Point mutations in a minibinder against a Planctomycetaceae carboxypeptidase regulatory-like domain-containing protein

Target sequence: MLGNFPSRELLVSSCLFLLVGCGGSPDTGPELVDAGGTVKLSGEPLAHADLYFMPAAGTSGIGGTARSDESGNFTVNYGRGGTGLPAGNYVVTVSQRLMPDGTPVAVDDDRDPIESPAKEQLPEKYSNAEKSKVQAVVQPGQAIQIDLE

Starting binder, the initial running best: DLFPEMMRRMRGMPREFRQMMRRRMYSFMQSAMEEMREYRRRGERNEEEFMREIRSRMMEMMQRMMRMIEEFRRQ

Structure prediction before any mutation:
């Protein structure tokens, strides 16, 4: 008793606390960093564009989406919820869909593209997930710049 | 087999995730239809091989989408 280390019960409790912590961690997802920036087409801000960030090899997570504003600025939302993305490299599709009256498709429009009257304004080399070679690097404190030709 | 399973699993997912998955599906459909039009324009005769390639790529795309769904569930 004079050597007063934490009792066996206290040590067991500490180990159990650590084990409980380890057992609860896998479903919290990867750490997200703020991800945002600007998108331009031929030097002009591209408003109301949909950007889909797909992780490249070696990048964690499931990717995310963004909608650019009137000035071509965007902030990425993670595909599971929340804002941001894991740091890393991404392939990006850039899409701009307009309704027949020229207004952008609503942000919350959940229709399948086949059922929507909206038409894609950008070439498939930007808007097609199998063809796009647009790349972005996501790092803490660095704005993303997407310049389409 | 994979397609009905994938569609069933997607119904409970957030809008953002579903939009990403739909972008992949729509992209594949556009590419496949373009290749089919080009194939017919060229007048090639090996239709069975061409369709086999299209089906193989569709299966790969669907398997990739199923892996994304599984990754979503782990997070």

All structures and binding changes here are computed, not measured, and come from a model that scores predicted interfaces.

The first candidate carries M20N in binder helix 2, where methionine lies against target G63, G64 and T65. It comes out far behind in the prediction, and no reliable pose emerges. That glycine-rich surface probably suits a long nonpolar side chain better than a short amide.

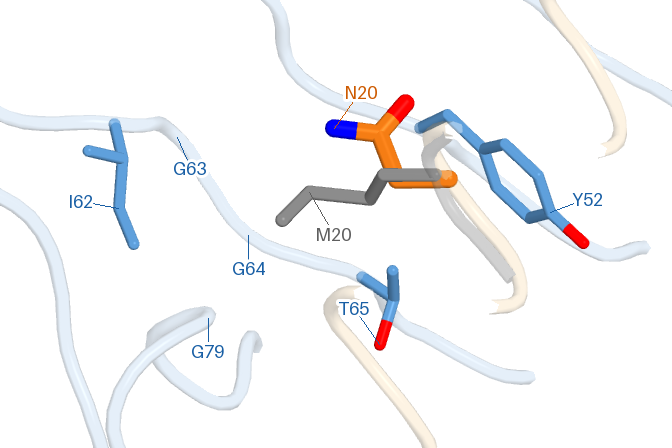
M20N laid onto the earlier pose near target G63, G64 and T65, with the old side chain gray, the new one orange and target residues blue. Here and below, any dashes link polar atoms that lie close in one sampled model; only those that persist from model to model count as bonds in the text.

R15Y replaces a helix 2 arginine that touches target D108. The candidate is inferior by the score. Tyrosine keeps that contact, adds V107 and hydrogen-bonds to its backbone, but losing a positive charge beside an acidic loop may cost more.

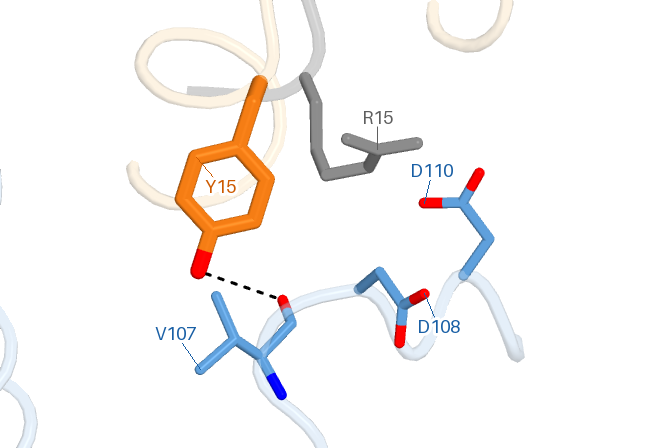
R15Y with target V107, D108 and D110.

Binder E34, in helix 2, forms a salt bridge with target K131 but sits near the like charge of E124. With E34Q, the prediction is essentially unchanged. The pose shifts and glutamine only grazes both residues, so the lost attraction and relieved repulsion may cancel.

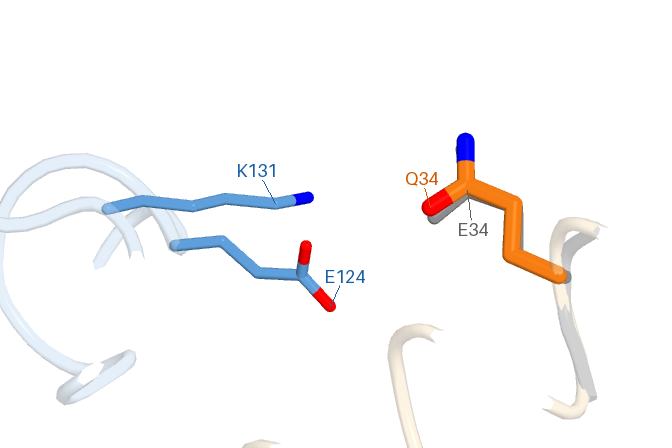
E34Q with target E124 and K131, the old binder laid onto the new pose.

F3L alters a helix 1 residue with no steady target contact. The candidate scores level with the running best. Leucine also stays clear of the interface, although binder Y26 gains a contact with target I114.

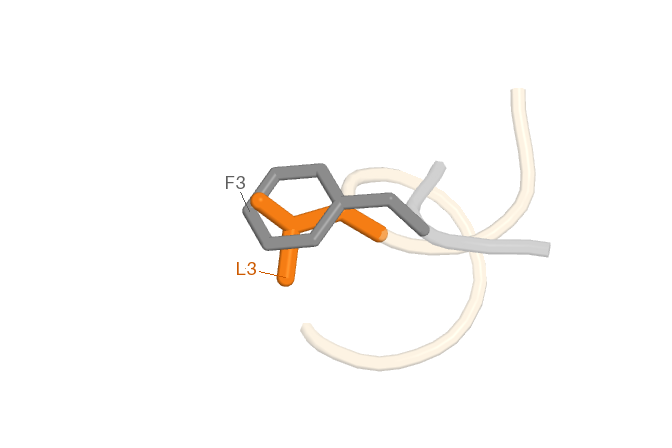
F3L, with no target residue close enough to draw.

E16Y and R23K come together in helix 2. Binder E16 touches target G79, while R23 rests against Y52 and hydrogen-bonds to S95 and the S127 backbone. The pair falls behind in the prediction. In a shifted pose, tyrosine adds target N77, and lysine keeps Y52 and the S127 bond and adds T93, but loses the S95 bond. That loss may matter, though neither mutation is isolated.

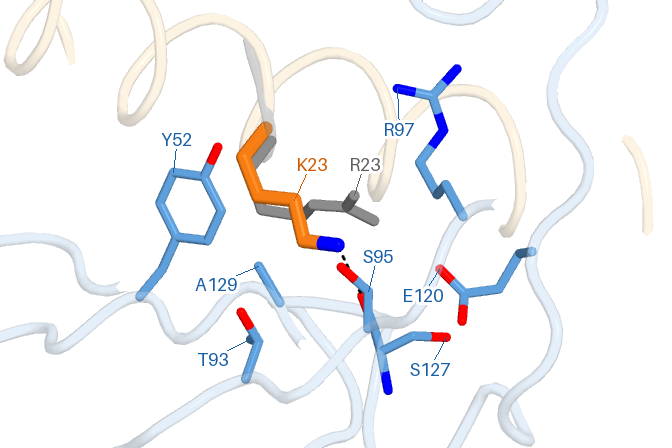
R23K with target Y52, T93, S95 and S127.

R22H changes a helix 2 arginine that forms salt bridges with target D110 and D112 and hydrogen-bonds to the D110 backbone. The score hardly moves. Histidine lies against target P113 instead, and binder R15 gains a hydrogen bond to the target V107 backbone, which together may offset the lost bonds.

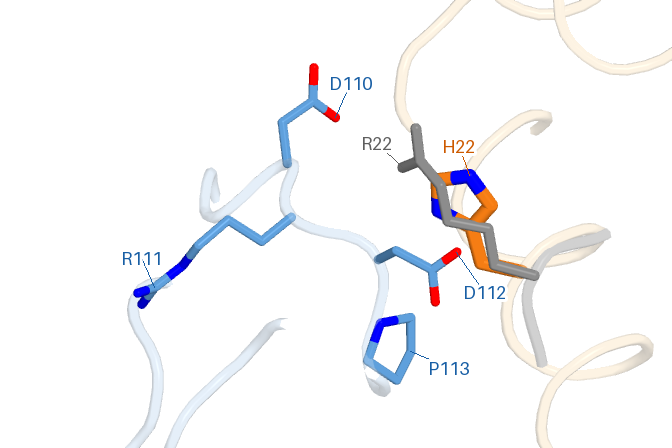
R22H with target D110, D112 and P113.

Q30T shortens a helix 2 residue that only brushes target E124. The result is a tie by the score. Threonine hydrogen-bonds to target N128, with no evident benefit, so the starting binder remains the running best.

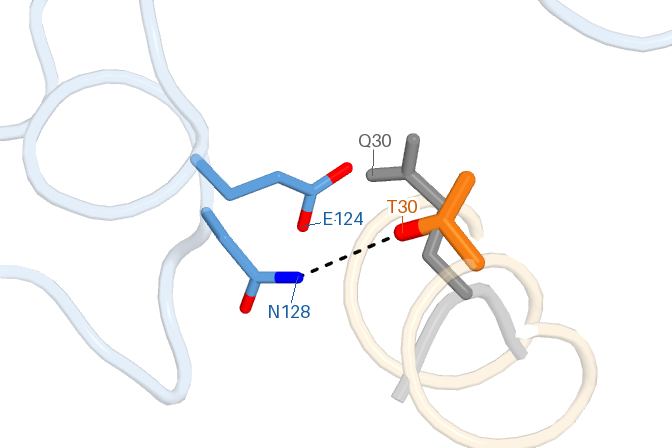
Q30T with target E124 and N128.

The next candidate combines E16L with F72A. Binder E16 touches target G79, and F72, in helix 3, contacts I62 and R80, hydrogen-bonding to the latter through its backbone. This candidate comes out ahead in the prediction and becomes the running best. The pose shifts, leucine meets target T65 and N77, and alanine retains I62 and the backbone bond. Binder R15 gains target D110, while the M29 contact with target I114 and the R57 salt bridge with target E130 disappear. Less charge at 16 or less bulk at 72 may let the helices settle better, but the credit cannot be divided.

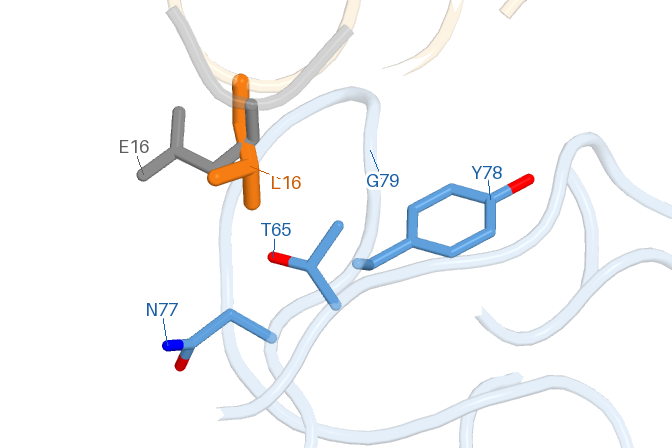
E16L with target T65, N77 and G79.

F17M and R23S both alter helix 2. Binder F17 touches target I62, and R23 now contacts Y52 and hydrogen-bonds to S95, close to the positive R97. By the score, the combination is inferior. The pose moves and methionine reaches target I62 and G79, while serine keeps only Y52. Despite new polar bonds elsewhere, serine may leave its site underfilled, although the loss of the ring at 17 could also be responsible.

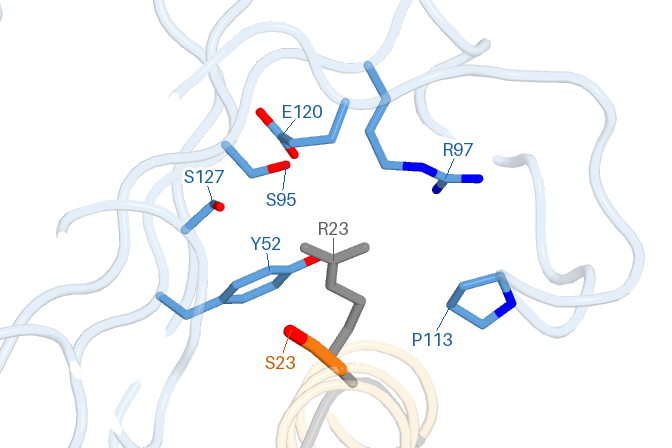
R23S with target Y52, S95 and R97.

R22I is paired with Q75N. Binder R22 bonds to target D110 through a salt bridge and a hydrogen bond, and the terminal Q75 lies against G29, P30 and Y78, hydrogen-bonding to Y78. The prediction puts this candidate behind. Isoleucine touches target P113, asparagine makes only a backbone hydrogen bond to R80, and in the shifted pose binder M20 leaves target G63 and G64. Either mutation could account for the decline, since both give up polar bonds.

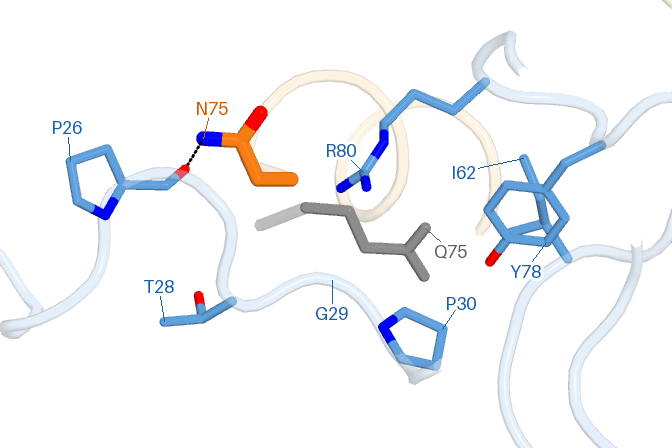
Q75N with target G29, P30, Y78 and R80.

R73E reverses a charge in helix 3, at a position without steady target contact. It is superior by the score and joins E16L and F72A in the running best. Glutamate makes no steady contact either, so the contacts do not explain the gain.

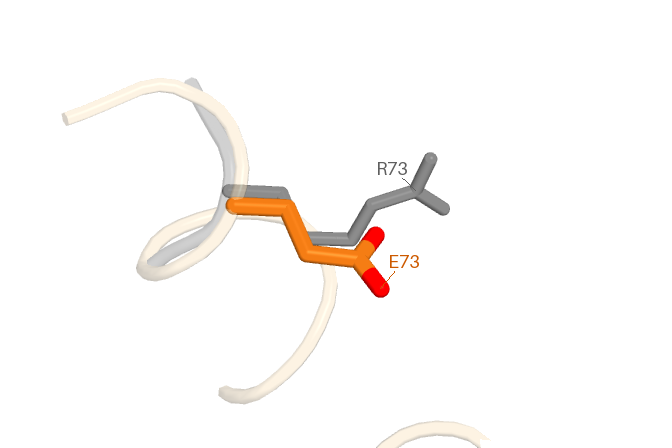
R73E, with no target residue close enough to draw.

F28Y and M68E change a helix 2 residue that skims target E130 and a helix 3 residue that rests on I62. Together they land far behind in the prediction. Tyrosine still only skims E130, glutamate scarcely reaches I62, and binder E71 loses I62 too, while R22 regains its salt bridge with target D112. A charge beside the nonpolar I62 is a plausible cause, though F28Y may contribute.

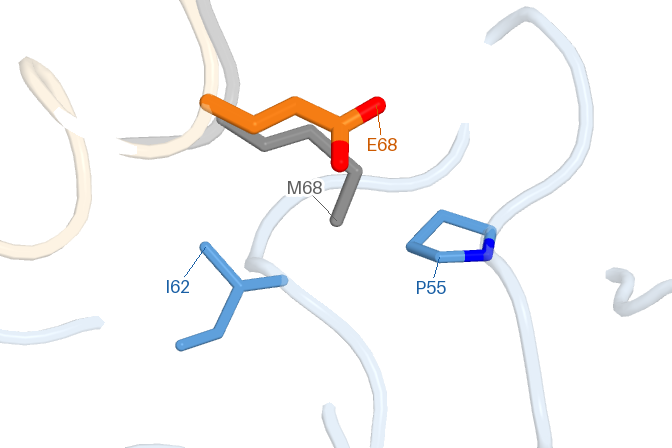
M68E with target P55 and I62.

A72L enlarges the helix 3 alanine that touches target I62 and makes a backbone hydrogen bond to R80. The candidate is far inferior by the score. Leucine keeps both interactions and also lies against R80, as phenylalanine did. Bulk here probably hinders the fit, which suggests that F72A contributed to the earlier gain.

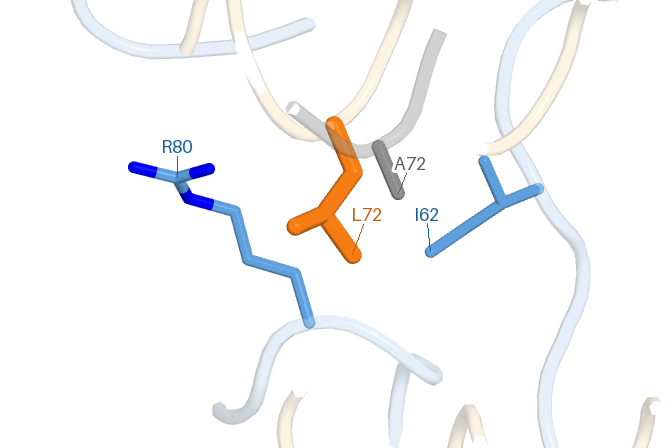
A72L with target I62 and R80.

Q75D alters the binder's terminal residue, which now contacts target G29, P30, Y78 and R80 and hydrogen-bonds to the last two. In the prediction it trails by a wide margin. Aspartate only grazes target D27 and T28, and binder A72 loses target I62. The shorter, charged side chain apparently cannot hold the terminus in place, consistent with the contacts lost with asparagine.

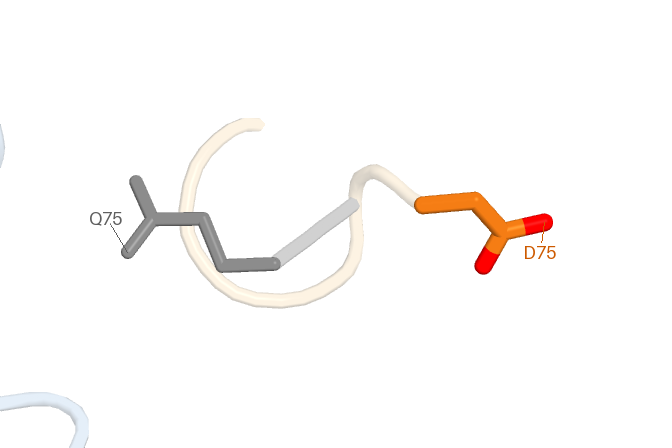
Q75D, the old binder laid onto the new pose, with no target residue close enough to draw.

R22L removes the helix 2 arginine's salt bridge and hydrogen bond with target D110. This candidate comes out behind in the prediction. Leucine makes only faint contact with target D112. An aliphatic side chain seems a poor match for this acidic loop, whereas the polar histidine ring was tolerated in the starting binder.

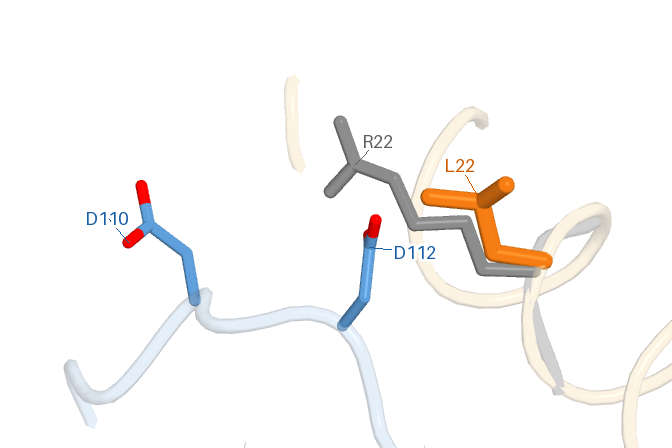
R22L with target D110 and D112.

R23W replaces the helix 2 arginine that now hydrogen-bonds to target Y52 and presses against the like-charged R97. The candidate is superior by the score and becomes the running best. Tryptophan contacts target Y52, S95, R97, P113 and S127 and hydrogen-bonds to the S127 backbone. Its broad, neutral ring probably fills the site and removes the repulsion, whereas lysine keeps the charge and serine lacks the size.

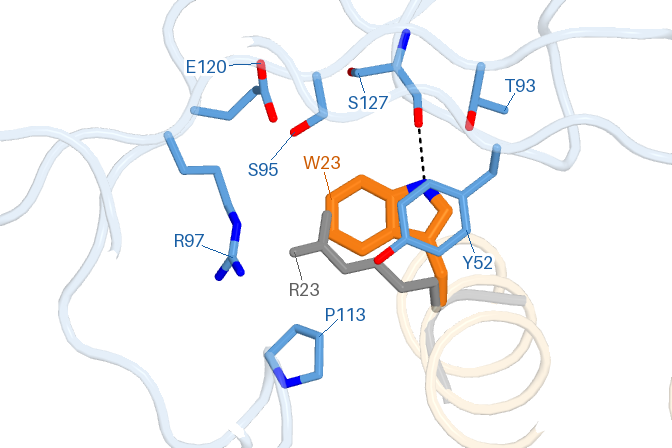
R23W with target Y52, S95, R97, P113 and S127.

The best design overall carries E16L, R23W, F72A and R73E, and comes out far ahead of the start, with a confidently predicted interface.

Final binder: DLFPEMMRRMRGMPRLFRQMMRWRMYSFMQSAMEEMREYRRRGERNEEEFMREIRSRMMEMMQRMMRMIEEAERQ

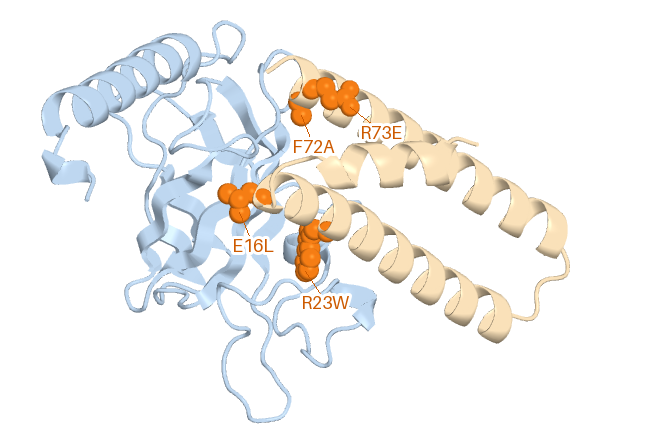
The final complex, with the target pale blue, the binder pale orange and side chains that differ from the start as orange spheres.

Against this target, the predictions favor an interface carried by binder helix 2 and the C-terminal end. Position 20 suits a long nonpolar side chain over target G63 to T65, and position 23 a large neutral aromatic between target Y52, R97 and P113. Arginines at 15 and 22 complement the target's acidic loop around D110, with histidine tolerated at 22. At the terminus, the predictions favor a small residue at 72, glutamine at 75 to reach target Y78 and, for unclear reasons, glutamate at 73. Leucine at 16, and F17 and M68 against target I62, are also preferred, though the evidence comes only from paired mutations. Positions 3, 30 and 34 tolerate the changes tried. The predictions disfavor a short polar residue at 20, tyrosine at 15, aliphatic residues at 22, bulk at 72, shorter side chains at 75 and, less certainly, a charge at 68.